Fitting an antibody to a charged and oily site

How can a binder satisfy charged side chains and oily ones on the same small surface? Charges give up water reluctantly unless a partner replaces it, while hydrocarbon needs a close fit. This site, on a Rhodospirillales target described as a membrane protein, mixes both across helices, strands and loops.

Target sequence, possibly one domain of the protein: MQWTWDDTKDRRNRAKHGLPLSMGEVGLNDPLAISVPDPHPDGDRWISICAVGGRTVVVVHTWPDDGDREEAVGRIISVRPATSHERKRYEDGG

Starting antibody Fv: VH: QVQLQESGAEVMKPGASVKISCKATGYSIADDIMEWVKQRPGHGLEWIGEIYVDDGKTYYNEKFKGKATFTADTSSNTAYMQLSSLTSEDSAVYYCARNNYPLLYWGQGTTLTVSS VL: DIELTQSPATLSVTPGDSVSLSCRASQSIHSLLHWYQQKSHESPRLLIKYANDLESGIPSRFSGSGSGTDFTLSINSVETEDFGMYFCQQVYNFPFTFGGGTKLEIK

Predicted complex (target, then binder):
Amino acid sequence: MQWTWDDTKDRRNRAKHGLPLSMGEVGLNDPLAISVPDPHPDGDRWISICAVGGRTVVVVHTWPDDGDREEAVGRIISVRPATSHERKRYEDGG
Amino acid sequence: QVQLQESGAEVMKPGASVKISCKATGYSIADDIMEWVKQRPGHGLEWIGEIYVDDGKTYYNEKFKGKATFTADTSSNTAYMQLSSLTSEDSAVYYCARNNYPLLYWGQGTTLTVSS
Amino acid sequence: DIELTQSPATLSVTPGDSVSLSCRASQSIHSLLHWYQQKSHESPRLLIKYANDLESGIPSRFSGSGSGTDFTLSINSVETEDFGMYFCQQVYNFPFTFGGGTKLEIK
């Protein structure tokens, strides 16, 4: 799985959440990440609670369908710090 | 408007303990992480650790486990660091810093001198 | 612990010169690096976050670049107020270590 993102969205995410989207790439390699589908009707979005170093972040991203190969490409849409509740959820499920 | 005011300079004897305070104004510490940093001439800046004020969870640099203890009091909007069993190696300037990704606001520093 | 090596240890320059300060990490930290300025008898001041994101209120003569292990802070046309210490910090993994610093001083 390869990850990409839009430079304009990266600038926006840094301004809004204080984090670079590249942090989401690091987080999505966490084998203990907790991923759930986004409830929106548009389809292929996921919300993942991940660890990056000693920090917990929430990454919104696409996830290509199961027929995909190692060259499959997902998109990172946003990265934000986890809330205390989300951090505890990650720690309990990990 | 955000300010972190640390307690004043301290002169202590070896073996004593000291508690440094870091009072925040202009925001509530309850939803943030407070970090602590040590600075000695010739040793640069050393990360001591941090406290998640909302649930009191702490993370320490291994070098400071057993030396530093973090607490916070949301009712007074103040974070604390206690340093125990002081030696001359503990003589330094100590900073608190608000971690709102990244360390944007720093206290003015507390100078600790440990001498006999 | 992730080691950050800053070079040079000291830069002696005349106001108006442009300079570059280096920070190298002992392993990849992606873009998870901050730059701080510290003037004599003051607390550190954030300049650049996440390698290249200029903090609000910092003059545009400051810029940051790099990813992975090699990072650069650039100052175009140094002003007298820029003299002091510059530190990098990695925020990839605990402990969040700092570099040893570069002193920018007047020639």

All structures and binding effects here are computed, and none was measured. Numbering runs sequentially along each chain, without an antibody numbering scheme. Binder residues are called heavy or light. Each mutant is built on and compared with the incumbent, the best design so far.

Q: Does light S31D leave predicted binding intact?

A: Yes, and it improves it. In CDR-L1, serine only grazes target S22, whereas aspartate hydrogen-bonds to it and forms a salt bridge with target R14. Light D53 also pairs with R14, while light Y50 and N52 lose their hydrogen bonds to it. Negative charge seems to suit this helical arginine. This mutant becomes the incumbent.

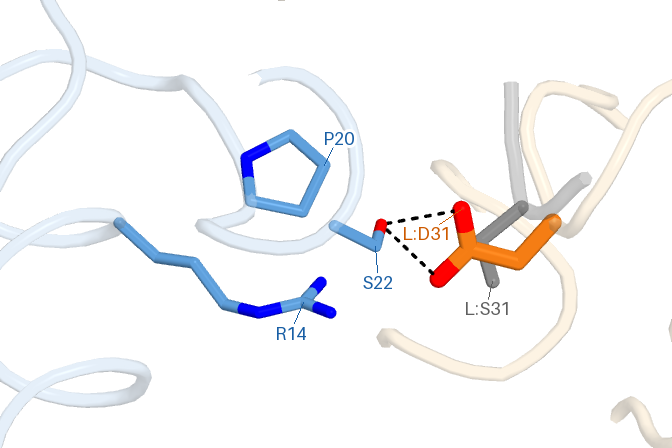
Light S31D near target R14, P20 and S22, with the old side chain gray, the new one orange and target residues blue. The close-ups each come from a single predicted structure, whose polar contacts are dashed; only those that persist from model to model count as bonds in the text.

Q: Does heavy Y52E + light H30L + N93L + F94L retain less predicted affinity than the incumbent?

A: Yes, far less. In the incumbent, heavy Y52 rests against target R87, light H30 against target V26, and light N93 and F94 against the target's G53 and G54 loop. The mutant cannot be placed reliably, so no particular mutation can be blamed.

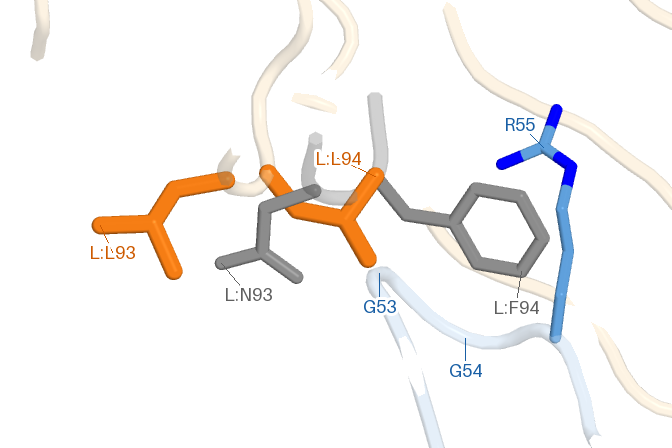
Light F94L and N93L beside target G53, G54 and R55.

Q: True or false: heavy D54L + D55E + light Y50N + N52K is predicted to weaken binding.

A: True, by a wide margin. Heavy L54 forfeits a salt bridge to target R87; heavy E55 keeps its own but approaches the like-charged target E91. Light N50 gains hydrogen bonds but loses the tyrosine's contact with target L19 and M23, and light K52 sets a positive charge beside target R14. Repulsion and lost packing may both contribute.

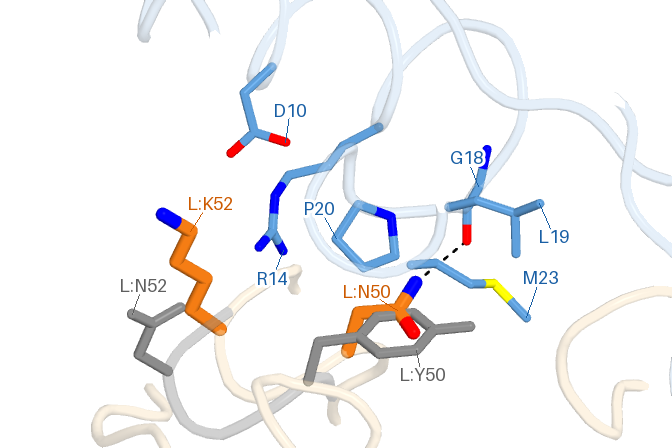
Light Y50N and N52K among target R14, G18, L19, P20 and M23.

Q: If we introduce heavy N99F + Y101F + P102G + light F96W, should we expect improvement?

A: No, expect a decline. Heavy F99 and light W96 both lie against target R55, but heavy F101 loses the tyrosine's contact with it. Heavy G102 gives up the proline's contact with target G18 and may loosen CDR-H3. These effects cannot be separated.

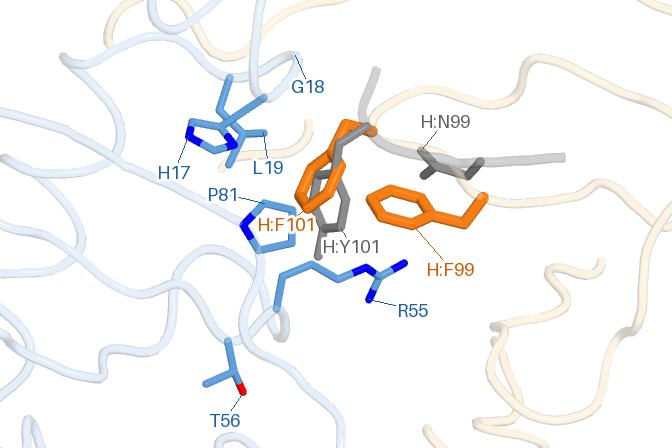
Heavy Y101F and N99F near target L19, R55 and P81.

Q: Rate heavy D54W for predicted binding: helps, hurts, or neutral?

A: It hurts badly. The CDR-H2 aspartate's salt bridge to target R87 disappears, and tryptophan finds no stable contact. Heavy Y59 also loses its hydrogen bond to target E91. In this setting, the ring apparently offers nothing to replace the charge pair.

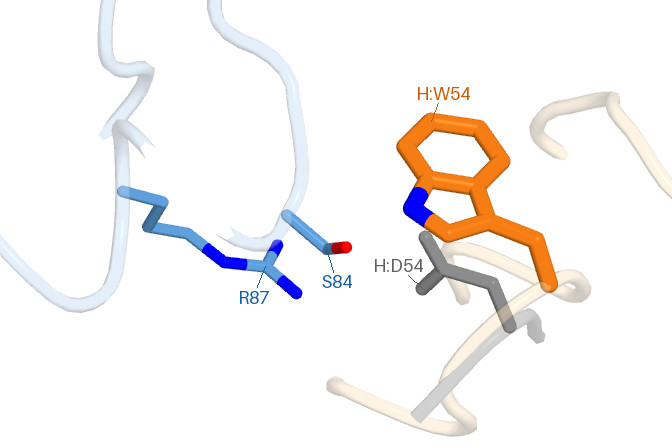
Heavy D54W near target S84 and R87.

Q: Does heavy Y101E + light Y92L + F94L + F96D leave modelled binding intact?

A: No, it impairs it. Light D96 gains a salt bridge to target R55, and both leucines keep contact with the target. However, heavy E101 retains target L19 while losing R55 and P81, and light L92 loses a backbone hydrogen bond to target G53. The new charge pair may not repay the lost aromatic packing.

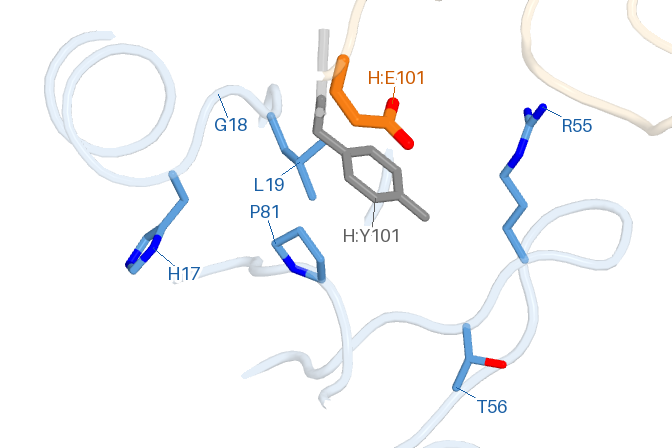
Heavy Y101E near target L19, R55 and P81.

Q: Does heavy D54W + light Y92L retain less computed affinity than the incumbent?

A: Yes, much less. Heavy W54 now lies against target S84 and R87, but the salt bridge is gone and heavy D55 approaches the like-charged target E91. Light L92 preserves the tyrosine's contacts with target V26 and G53. Since D54W also declines alone, the leucine need not be responsible.

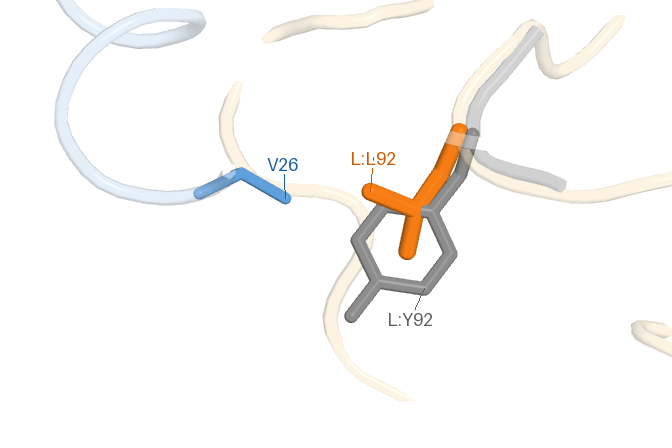
Light Y92L beside target V26.

Q: True or false: heavy P102Y makes a weaker binder in the prediction.

A: False; binding barely shifts. Proline sits against target G18, which tyrosine only brushes. The larger ring adds no contact, and the incumbent keeps its proline.

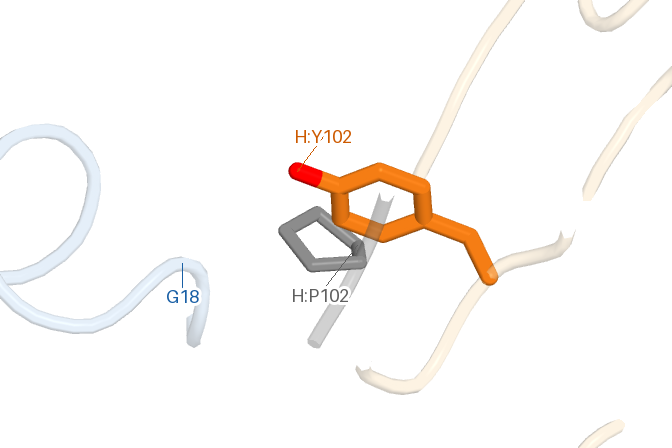
Heavy P102Y beside target G18.

Q: Should we expect heavy Y101D + light Y50I to improve the binder?

A: No, expect a steep decline. The heavy tyrosine covers target L19, R55 and P81, and the light one covers target L19, P20 and M23. Stripping both rings from this largely oily patch is a plausible cause, though the mutant's placement is too uncertain to show new contacts.

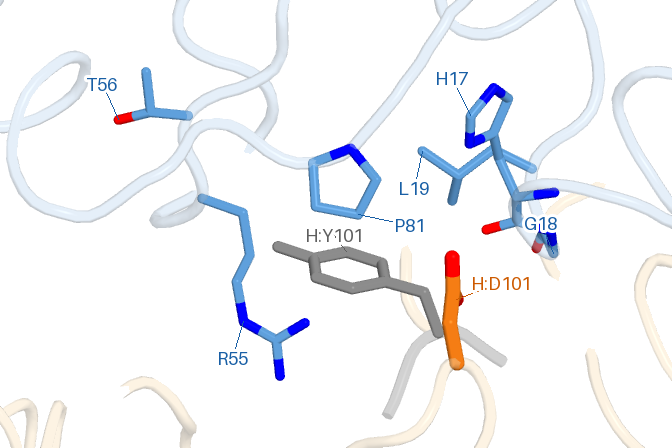
Heavy Y101D near target L19, R55 and P81.

Q: Does heavy Y59E + light L32M + Y50D + Y92S help, hurt, or leave predicted binding unchanged?

A: It hurts greatly, and no dependable complex emerges. The original light residues cover target L19, P20, M23 and V26, while heavy Y59 hydrogen-bonds to target E91. Small polar residues may cover that oily surface poorly, but the cause is unresolved.

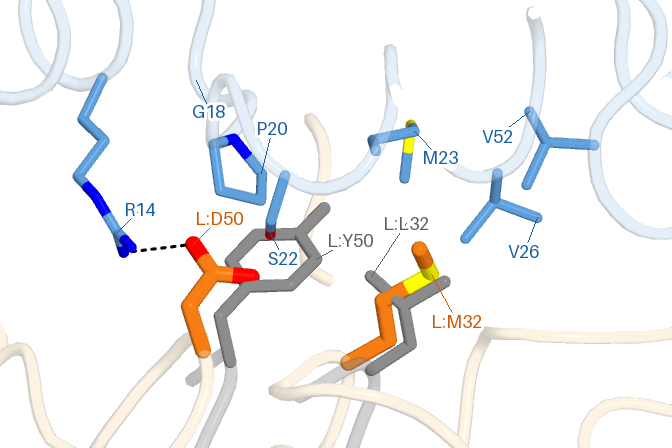
Light Y50D and L32M near target R14, P20, M23 and V26.

Q: Does heavy D54W + Y59E leave predicted binding intact?

A: Yes, and it improves it. Heavy W54 lies against target R87 and hydrogen-bonds to target E91, the former partner of heavy Y59. Heavy D31 takes over salt bridging to R87 from heavy D54 and D55. Heavy E59 has no lasting target contact, yet adding it reverses the result of D54W alone, perhaps by freeing E91 for tryptophan. Both mutations enter the incumbent.

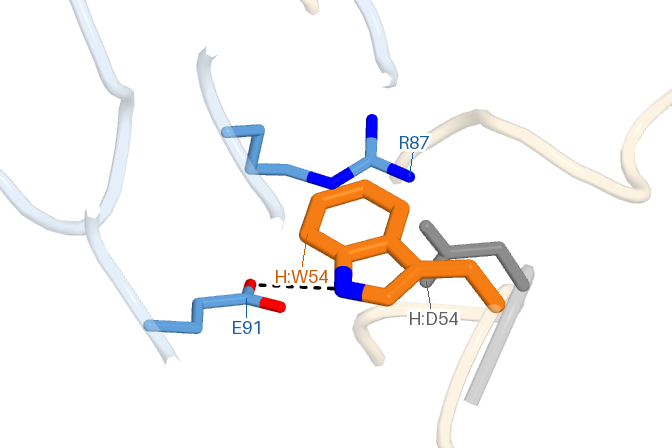
Heavy D54W near target R87 and E91, with the old binder laid onto the new pose.

Q: Does heavy D31Y + light Y92R retain less predicted affinity than the incumbent?

A: Yes, far less. The mutations remove the CDR-H1 charge paired with target R87 and replace the ring against target V26 with a positive side chain. Either could be costly, but the modelled arrangement is too uncertain to tell.

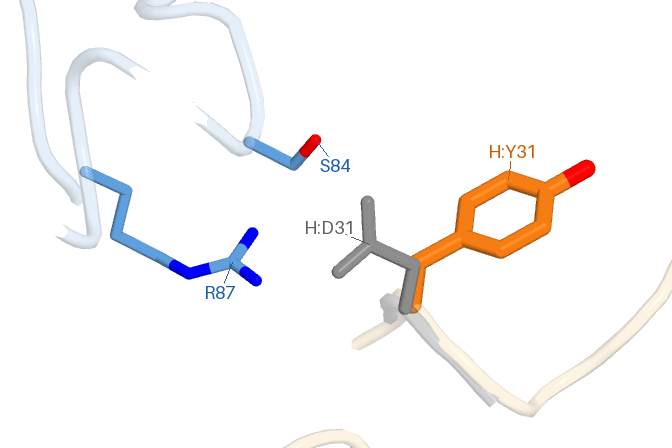
Heavy D31Y near target S84 and R87, with the mutant laid onto the earlier design's pose.

Q: True or false: heavy D31N + W54H + light D53K + Y92K is expected to weaken binding.

A: True, severely, and the mutant has no trustworthy placement. It removes the acids paired with target R87 and R14, shrinks the ring touching target R87 and E91, and substitutes lysine for the tyrosine at target V26. The shift toward positive charge probably suits this arginine-rich site poorly.

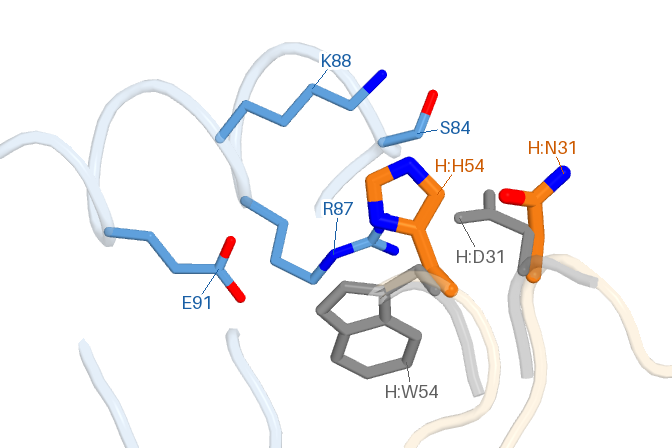
Heavy W54H and D31N near target S84, R87, K88 and E91, with the mutant laid onto the earlier design's pose.

Q: If we introduce heavy I33N + P102R + light H30L + F94L, should we expect improvement?

A: No, expect a large decline. Heavy N33 trades packing against target R55 for a hydrogen bond to the target G54 backbone, and heavy R102 shifts from target G18 to M23. Light L30 leaves target V26, and light L94 loses the glycine loop. Salt bridges from heavy D31 and E35 also vanish, suggesting widespread disturbance.

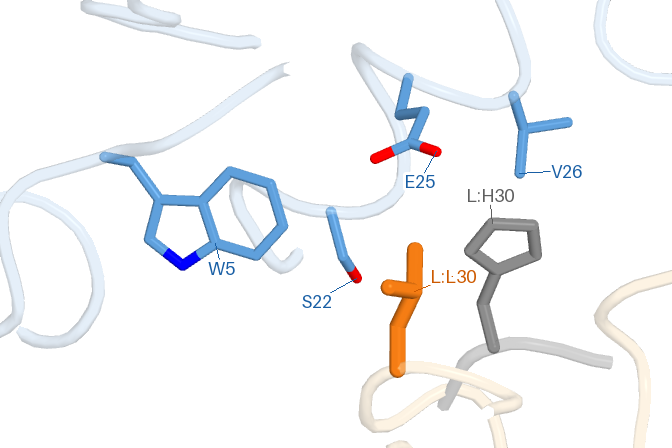
Light H30L near target S22, E25 and V26.

Q: Rate heavy W54S + light D53E + Y92F + F94L for predicted binding: helps, hurts, or neutral?

A: It hurts considerably. The light substitutions keep their predecessors' contacts. Heavy S54 hydrogen-bonds to target R87 but loses the tryptophan's packing and its bond to target E91, while heavy D55 replaces heavy D31 as R87's charge partner. That rearrangement is a suspect, although W54S is not tested alone.

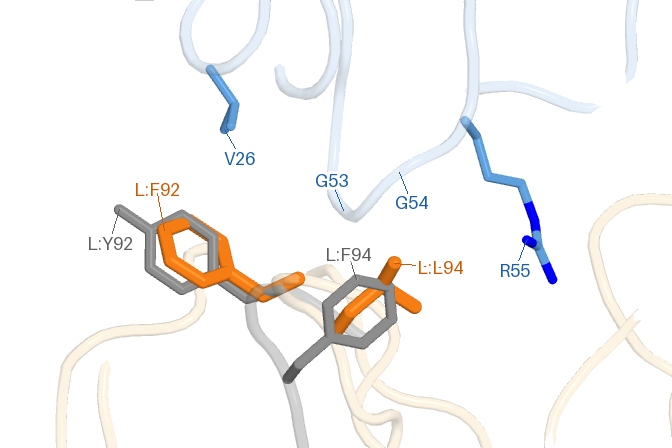
Light F94L and Y92F near target V26, G53, G54 and R55.

Q: Does heavy A30S + Y52R + Y101F + light L32F leave modelled binding intact?

A: Yes, and it improves it. Where heavy Y52 rests against target G54, arginine hydrogen-bonds to that backbone and forms a salt bridge with target E91. Light F32 extends the leucine's contact with target M23 to V26 and V52. Heavy F101 keeps target M23 and R55 but sheds other contacts, and heavy position 30 has no steady contact either way. The new charge pair and broader packing are plausible contributors, though neither is isolated. The whole set joins the incumbent.

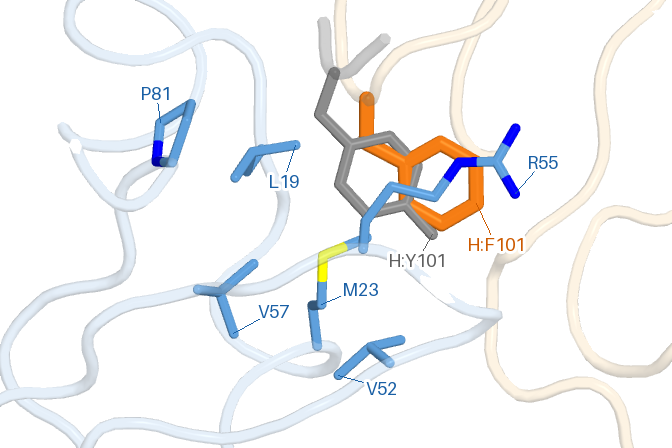
Heavy Y101F near target L19, M23, V52, R55 and P81.

Q: Does heavy P102W retain less predicted affinity than the incumbent?

A: Yes, far less. Proline touches target G18 and L19, whereas tryptophan reaches target M23, V52 and R55. Heavy E35 and E50 lose their salt bridges to R55, although heavy D32 gains one. Tyrosine is tolerated here in an earlier incumbent, so the trouble may be this larger ring intruding into the current fit.

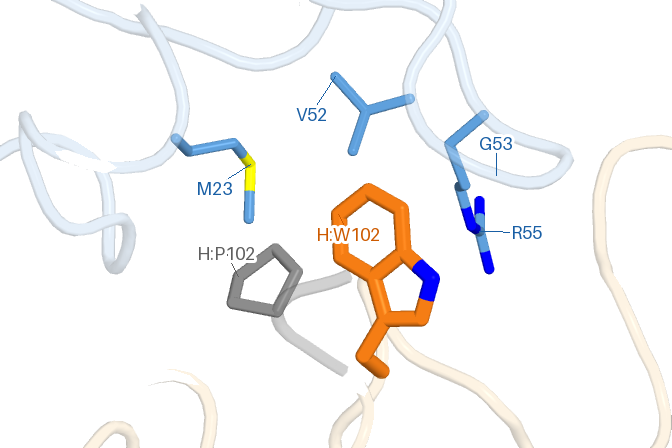
Heavy P102W near target M23, V52, G53 and R55, with the old binder laid onto the new pose.

The best design overall carries heavy A30S + Y52R + D54W + Y59E + Y101F and light S31D + L32F. It is predicted to bind far better than the start, with a confidently modelled interface.

Final sequence: VH: QVQLQESGAEVMKPGASVKISCKATGYSISDDIMEWVKQRPGHGLEWIGEIRVWDGKTEYNEKFKGKATFTADTSSNTAYMQLSSLTSEDSAVYYCARNNFPLLYWGQGTTLTVSS VL: DIELTQSPATLSVTPGDSVSLSCRASQSIHDFLHWYQQKSHESPRLLIKYANDLESGIPSRFSGSGSGTDFTLSINSVETEDFGMYFCQQVYNFPFTFGGGTKLEIK

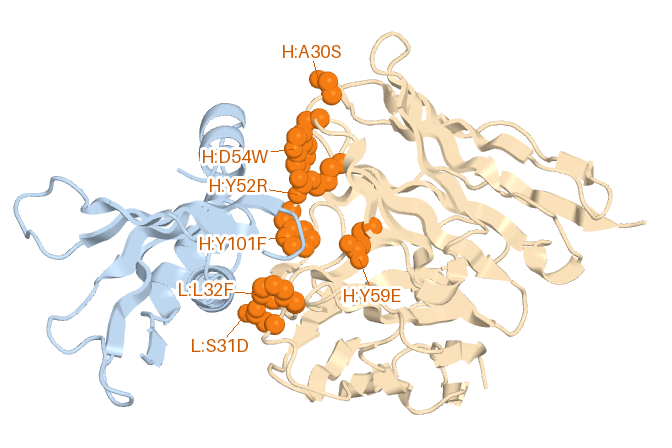
The final complex, with the target pale blue, the binder pale orange and side chains that differ from the start as orange spheres.

What does this target want? The predictions favor acidic partners for its arginines: light D31 and D53 for R14, heavy E35 and E50 for R55, and heavy D31 for R87. Target E91 accepts a positive partner in heavy R52 and a hydrogen bond from heavy W54, a tryptophan favored only in designs that also carry heavy E59.

For the oily surface around target L19, P20, M23, V26 and V52, the predictions favor rings at light 32, 50 and 92 and heavy 101. Light F94 stays against target G53, and compact heavy P102 against target G18 and L19. They disfavor tryptophan at heavy 102 and, more tentatively because these changes come in groups, lysine near target R14, loss of the acid at heavy 31, and charged or small polar replacements for the contacting tyrosines on that oily surface.